Client: The site I'm looking at centers on an aspartate whose backbone lies open along a strand edge. The target is a PH domain-containing protein from Actinomycetes: MKQKLHDALVTIATPLLNPGETPAATGRARVGKVSIARNAALAAASMVLSGGTVGMYAMNKAYYVLLTSERLLLLEAHWLTARPTAKIVGDIPRALLSIEDVKRAVMTSVTLSISGEDKGLLLKYPTFDREGAELLLKAFGVAPSLTN

The starting binder is a nanobody, numbered sequentially rather than by an antibody scheme: QVQLVESGGGLVQPGGSLRLSCAASGSISSISLMGWYRQAPGKQRELVAHITRSGSTNYADSVKGRFTISRDNAKNTVYLQMNSLKPEDTAVYYCNEEGYKLNWETFRTTRLYDSWGQGTQVTVSS

Here is the predicted structure of the unmutated complex.
Amino acid sequence: MKQKLHDALVTIATPLLNPGETPAATGRARVGKVSIARNAALAAASMVLSGGTVGMYAMNKAYYVLLTSERLLLLEAHWLTARPTAKIVGDIPRALLSIEDVKRAVMTSVTLSISGEDKGLLLKYPTFDREGAELLLKAFGVAPSLTN
Amino acid sequence: QVQLVESGGGLVQPGGSLRLSCAASGSISSISLMGWYRQAPGKQRELVAHITRSGSTNYADSVKGRFTISRDNAKNTVYLQMNSLKPEDTAVYYCNEEGYKLNWETFRTTRLYDSWGQGTQVTVSS
């Protein structure tokens, strides 16, 4: 994500953070839900099948994605200016999240599993914000692609 | 609604080991984060380690490589293996469990409970 938008997101989100909570990754992505299958083949098939059906109405909107030291926040973009707002539409403790799948294609798709749930979050990062996806993956200890 | 019973504290020499146990009972959430915190005299309580039901762990930097958290989901029990103990590890160790519910329409979590044990003393002294 461009430095100007990163700074804007951090600025507007800072009052929403707990004492000692720090930003770890910023980005902008379409967000939906997917079924987490019992194995990787079913998880991949579920992502493909549900990309057009499950959670796609929510995925027609891009959200600002902010991973902090404590949680994953989804913040709404202003309808007119597309800049970050202080409206939290998603809030999930970071400790509950794990990287389930990563697909680095034209868009970078990241599937986050949530401990205790049979569904996960699908984050689709546009080509212009591959950096946002890689910052998130780095925060979870996933190595960057050498051919980004 | 969730009760936590700790055991395994005590006095040990520097370089020694202890194993803490914490058993949870009651209405335990399917989304459960269990862990250990510690509080030394005159200091604020700090995270030592936590673990999810799926086995994902997180450790304080001060204990990485020396402490290991593990979890037996069938017994609803969390363990903390403490190796290479130092005097600065002296504290009361508290077991904690947080239970959550996720709203899939909003992608928001609600913390259903935040339960604490009574604490167990760990003293590392020659």

Consultant: Every structure and binding effect here is computed, not measured. That aspartate is the target's Asp91, and it pairs backbone to backbone with Phe107 and Thr109 in the binder's CDR3 loop. CDR1 and CDR2 lie against the target's Ala95, Leu96 and Ser115 to Glu117.

Client: Would mutating the binder's isoleucine 31 to arginine be a step backward?

Consultant: Yes, predicted binding worsens sharply. This CDR1 residue trades packing on the target's Leu96, Gly116 and Glu117 for a Glu117 salt bridge and a hydrogen bond to Gly116. Binder Ser54 and Ser56 lose hydrogen bonds, so the new pairing may come at CDR2's expense.

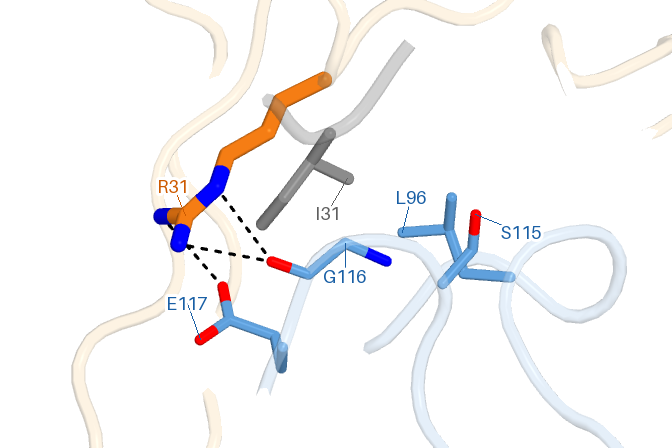
Isoleucine 31 to arginine near target Leu96 and Glu117, with the old side chain gray, the new orange and target residues blue. Only one of the repeated predictions is pictured each time, with dashes for its possible hydrogen bonds; the description keeps to bonds found in a majority of the models.

Client: If we change serine 30 to glutamate, glutamate 105 to phenylalanine and arginine 108 to asparagine, do we lose affinity?

Consultant: Yes, predicted affinity falls. Position 108 leaves the target's Ile88 to bond with Asp91's backbone, while the other two only graze the target. Binder Leu102 and Trp104 also lose some packing, but no single mutation can be blamed.

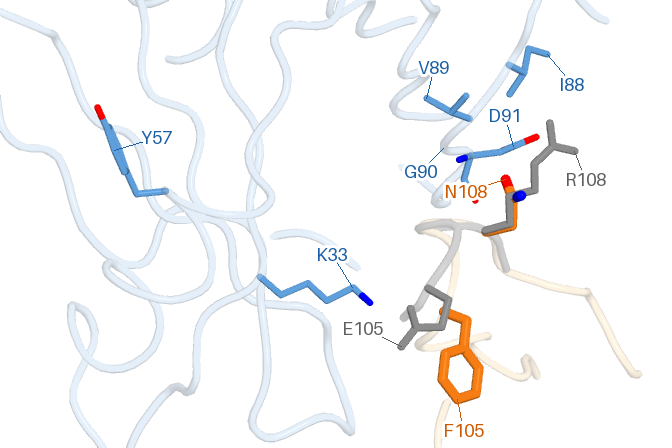
Arginine 108 to asparagine and glutamate 105 to phenylalanine, with target Lys33, Ile88 and Asp91.

Client: What is the expected affinity change for serine 30 to alanine, isoleucine 31 to tryptophan, threonine 52 to glutamine and leucine 102 to proline?

Consultant: A decrease. Gln52 adds hydrogen bonds and Trp31 still packs, but Pro102 gives up leucine's hold on the target's Ile92, Ile114 and Glu117. Losing that hydrophobic cover may outweigh the gains.

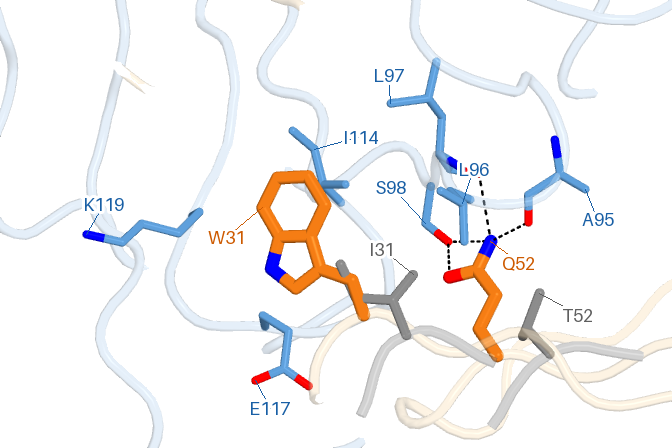
Threonine 52 to glutamine and isoleucine 31 to tryptophan, with target Ala95 to Ser98 and Glu117.

Client: Suppose we change leucine 33 to phenylalanine, phenylalanine 107 to leucine and arginine 108 to tyrosine. Would this become a poorer binder?

Consultant: Yes, a much poorer one in the predictions. Both new rings add packing, but Leu107 keeps only Leu121 from the target's hydrophobic cluster of Val31, Leu74 and Leu121. Leucine may underfill that space.

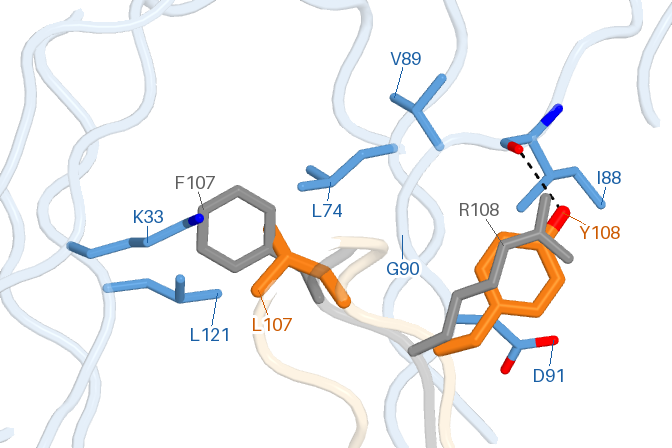
Phenylalanine 107 to leucine and arginine 108 to tyrosine, with target Leu74, Ile88 and Leu121.

Client: Would histidine 50 to methionine, threonine 52 to aspartate and tyrosine 100 to leucine be a step backward?

Consultant: Yes, a large predicted one, with no reliable binding arrangement. The original residues cover the target's Pro93, Ala95 and Leu96. Aspartate's charge may suit that nonpolar patch badly, though the mutations can't be separated.

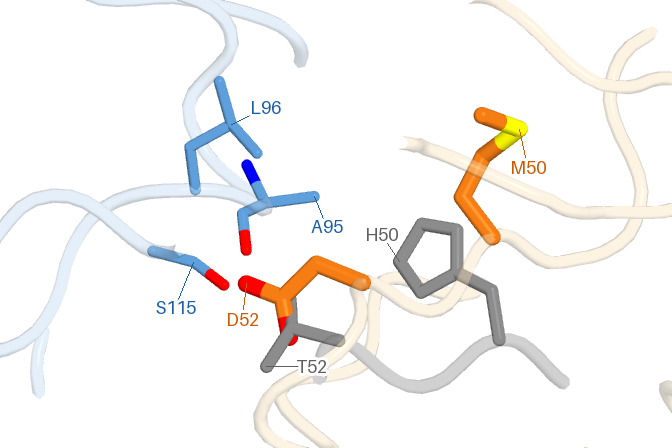
Threonine 52 to aspartate and histidine 50 to methionine, with target Ala95, Leu96 and Ser115.

Client: With serine 54 to isoleucine, glutamate 105 to asparagine, phenylalanine 107 to isoleucine and threonine 109 to asparagine, do we lose affinity?

Consultant: Yes, computed affinity falls steeply. Backbone pairing with the target's Asp91 survives, but Ile107 misses Val31 and Leu74, Asn109 loses Ile92, and Ile54 cannot keep serine's bonds to Ser115. Strand pairing alone seems insufficient.

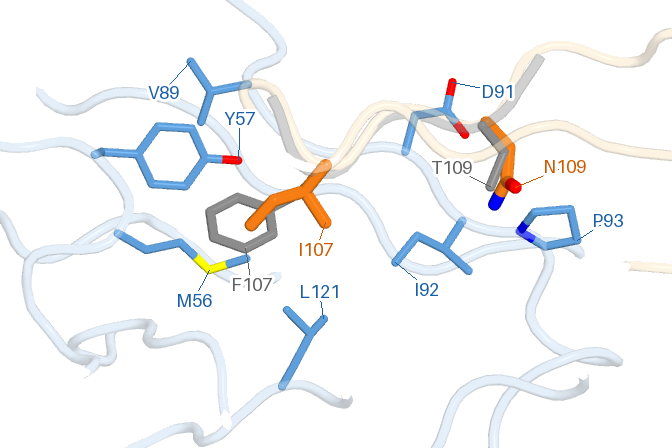
Phenylalanine 107 to isoleucine and threonine 109 to asparagine, with target Asp91, Ile92 and Leu121.

Client: What is the expected affinity change for the leucine 33 to glutamine variant?

Consultant: A large decrease. Leucine in CDR1 rests against the target's Ala95, which glutamine merely brushes. This lone mutation suggests that the spot needs a nonpolar side chain.

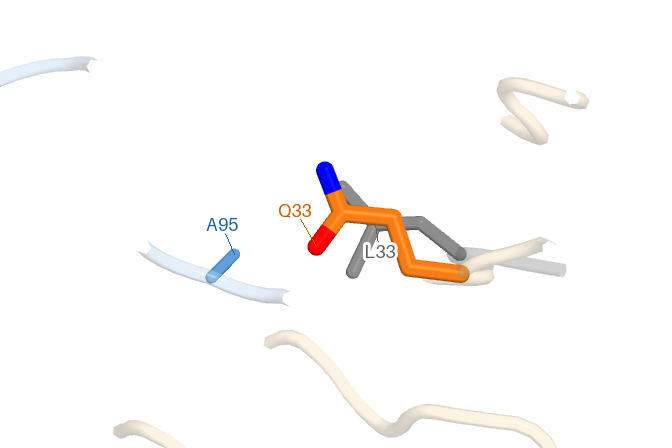
Leucine 33 to glutamine beside target Ala95.

Client: Suppose we introduce threonine 52 to valine, arginine 53 to histidine, serine 56 to asparagine and arginine 108 to methionine. Is the binder poorer?

Consultant: No, it is predicted to be about as good as before. Val52 and Asn56 preserve the old contacts, His53's backbone bonds to the target's Ser115, and Met108 exchanges a hydrogen bond to Ile88 for wider packing. The starting design remains the best so far.

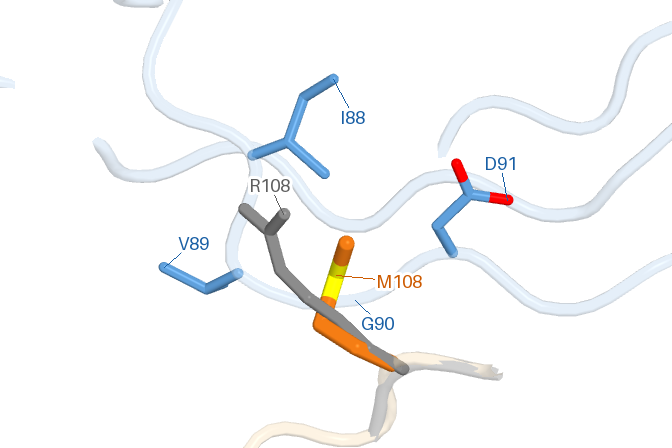
Arginine 108 to methionine along target Ile88 to Asp91.

Client: Would arginine 53 to tyrosine be a step backward?

Consultant: Yes, modelled binding worsens. This CDR2 position goes from skimming the target's Ser115 to bonding with it through the backbone, so the contacts don't explain the loss.

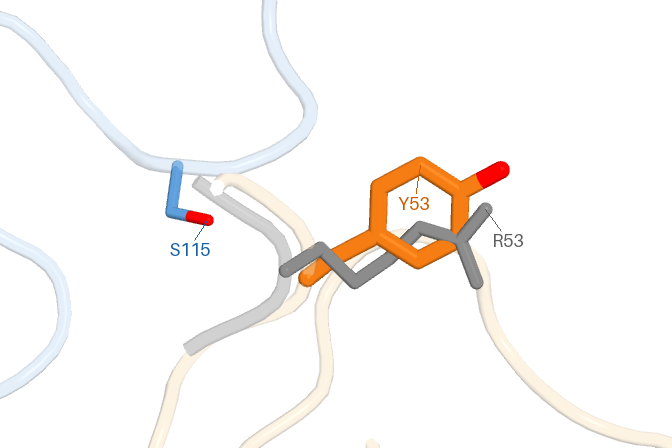
Arginine 53 to tyrosine beside target Ser115.

Client: If we mutate leucine 102 to methionine, do we lose affinity?

Consultant: No, we are predicted to gain it, making this the best design so far. Methionine keeps the target's Ile92 and Ile114 but drops Glu117. Its flexible chain may fit those isoleucines better, though no new contact shows why.

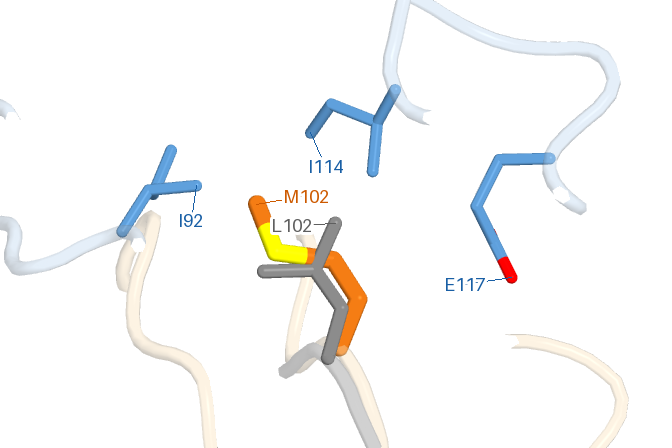
Leucine 102 to methionine, with target Ile92, Ile114 and Glu117.

Client: With Met102 kept, what affinity change is expected from isoleucine 31 to arginine, tyrosine 100 to arginine and tryptophan 104 to glutamate?

Consultant: A large decrease, with no dependable model of the complex. The variant removes packing on the target's Pro93 and Leu96, plus tryptophan's broad contact with Lys33, Ile114 and Glu117 to Leu121. Which change matters is unclear.

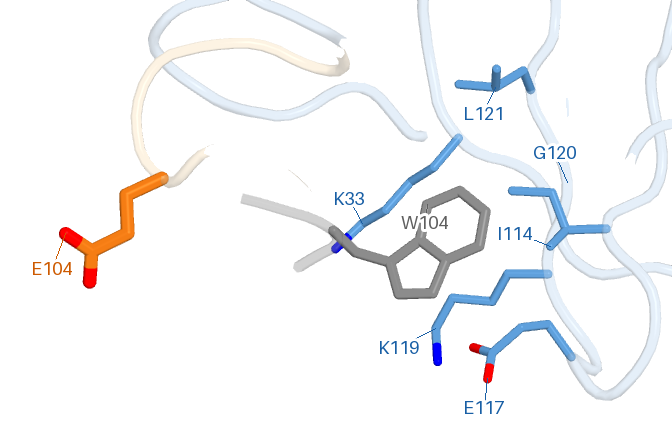
Tryptophan 104 to glutamate, laid onto the earlier design's pose near target Lys33, Glu117 and Lys119.

Client: Suppose we take isoleucine 31 to arginine, arginine 53 to leucine, serine 56 to asparagine and tyrosine 100 to arginine. Is the binder poorer?

Consultant: No, it is predicted to be better, and all four carry forward. Arg31 again pairs with the target's Glu117, while Asn56 now bonds to the backbone of Ala95 and Leu97. Arg100 retains Leu96, and Leu53 makes no lasting contact. Arg31 hurt on its own, so its value seems to depend on its surroundings, perhaps on this new CDR2 anchoring.

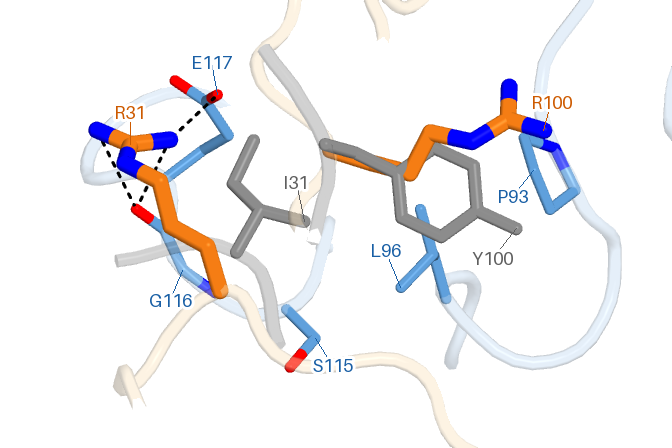
Isoleucine 31 to arginine and tyrosine 100 to arginine, with target Pro93, Leu96 and Glu117.

Client: Would threonine 106 to asparagine be a step backward from there?

Consultant: No, the prediction is more like standing still. Either residue makes only glancing contact with the target's Val89 and Gly90, and the best design so far is unchanged.

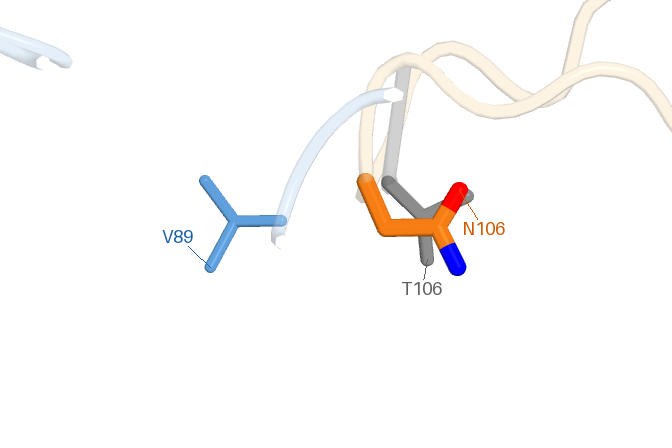
Threonine 106 to asparagine beside target Val89.

Client: If we combine tryptophan 104 to glutamate, threonine 106 to asparagine and threonine 110 to serine, do we lose affinity?

Consultant: No, predicted affinity rises, and this becomes the best design so far. Tryptophan's packing goes, but the backbones of Glu104 and Asn106 bond to the target's Lys33, and binder Met102 moves from Ile92 onto Lys33 and Lys119. Ser110 stays clear of the target. Asn106 alone changed little, so the gain probably needs another of the mutations, perhaps through a resettled loop.

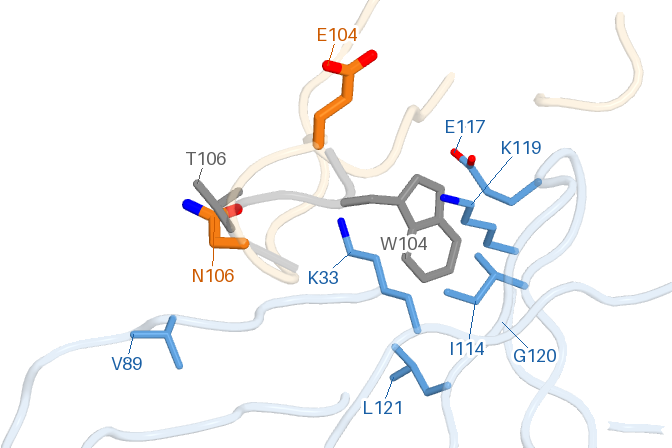
Tryptophan 104 to glutamate and threonine 106 to asparagine, with target Lys33, Val89 and Lys119.

Client: What is the expected affinity change for serine 30 to lysine, asparagine 58 to glycine and phenylalanine 107 to proline?

Consultant: A large decrease, with no trustworthy placement of the binder. Asn58 had bonded to the target's Ser69 and Arg94, and Phe107 to Val89 and Asp91. Glycine has no side chain, and proline lacks both the aromatic ring and the backbone NH, so two anchors are probably lost.

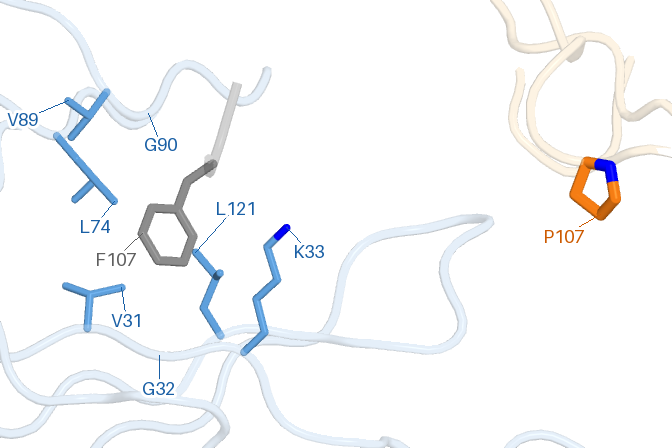
Phenylalanine 107 to proline, laid onto the earlier design's pose near target Val31, Leu74 and Leu121.

Client: Suppose leucine 33 to histidine were present. Would this be a poorer binder?

Consultant: Yes, far poorer by prediction, and the arrangement becomes uncertain. Leucine now sits on the target's Pro93 and Leu96. As with glutamine, a polar replacement seems ill suited to this patch.

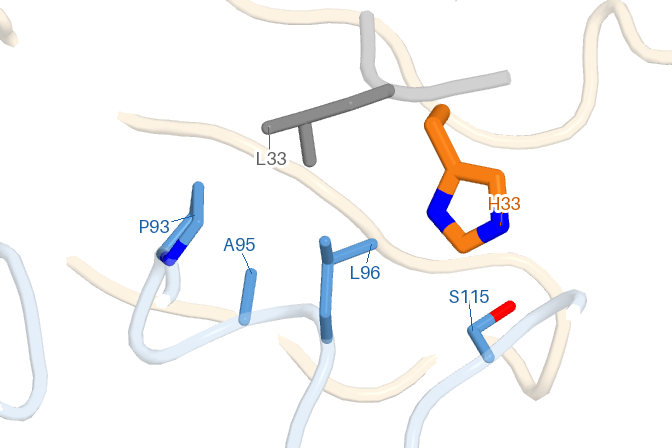
Leucine 33 to histidine, laid onto the earlier design's pose near target Pro93 and Leu96.

Client: Would arginine 31 to tryptophan be a step backward?

Consultant: Yes, predicted binding worsens. Tryptophan still packs on the target's Gly116 but loses the hydrogen bond there and the Glu117 salt bridge, suggesting those polar contacts help in this setting.

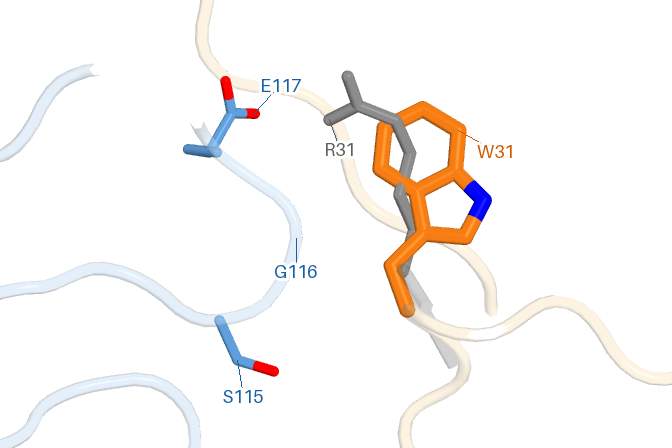
Arginine 31 to tryptophan, with target Gly116 and Glu117.

Client: If we change histidine 50 to aspartate, asparagine 58 to glutamate and phenylalanine 107 to tyrosine, do we lose affinity?

Consultant: Yes, computed affinity drops sharply, and no credible arrangement emerges. Two acids replace residues that pack on the target's Ala95, and tyrosine brings a hydroxyl to the hydrophobic cluster. Any of them could be responsible.

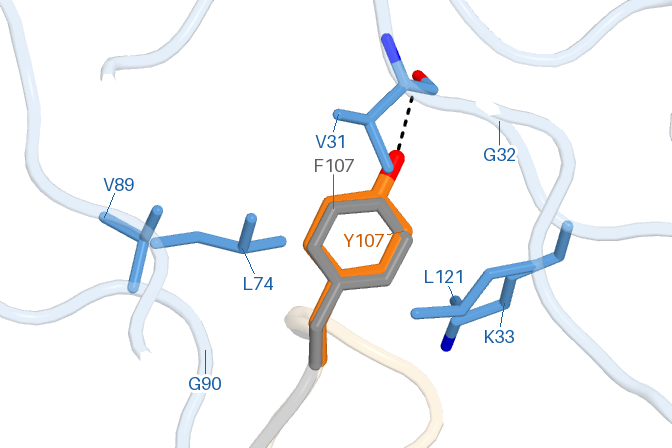
Phenylalanine 107 to tyrosine, with target Val31, Leu74 and Leu121.

Client: Which design is best overall, and what does this target want?

Consultant: The one carrying Arg31, Leu53, Asn56, Arg100, Met102, Glu104, Asn106 and Ser110. It is predicted to bind far better than the start, with a confidently modelled interface: QVQLVESGGGLVQPGGSLRLSCAASGSISSRSLMGWYRQAPGKQRELVAHITLSGNTNYADSVKGRFTISRDNAKNTVYLQMNSLKPEDTAVYYCNEEGRKMNEENFRTSRLYDSWGQGTQVTVSS

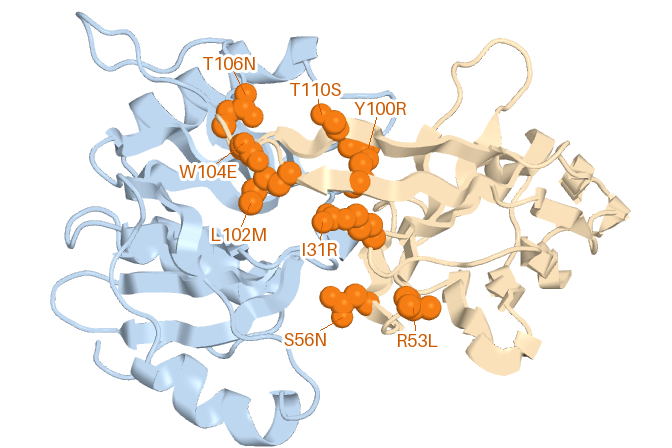
The whole final complex, target pale blue and binder pale orange, with side chains that differ from the start as orange spheres.

The predictions favor a CDR3 that pairs with the target's Val89 to Asp91 strand through binder Phe107 and Thr109, with the phenylalanine ring against Val31, Leu74 and Leu121. Every variant replacing that ring fares much worse, though always alongside other mutations. They also favor flexible, nonpolar Met102 on the target's Ile114, and loop backbone bonds to its Lys33.

The target's Pro93 to Leu96 patch appears to need nonpolar cover from binder Leu33, flanked by His50 and Thr52, with Asn56 and Asn58 bonding to nearby target backbone. Arginine at binder position 31 suits the target's Glu117, but is favored only in company with other mutations.

The predictions argue against polar residues at binder position 33, tyrosine at 53 and, less certainly, acids at 50, 52 or 58 and proline at 102 or 107.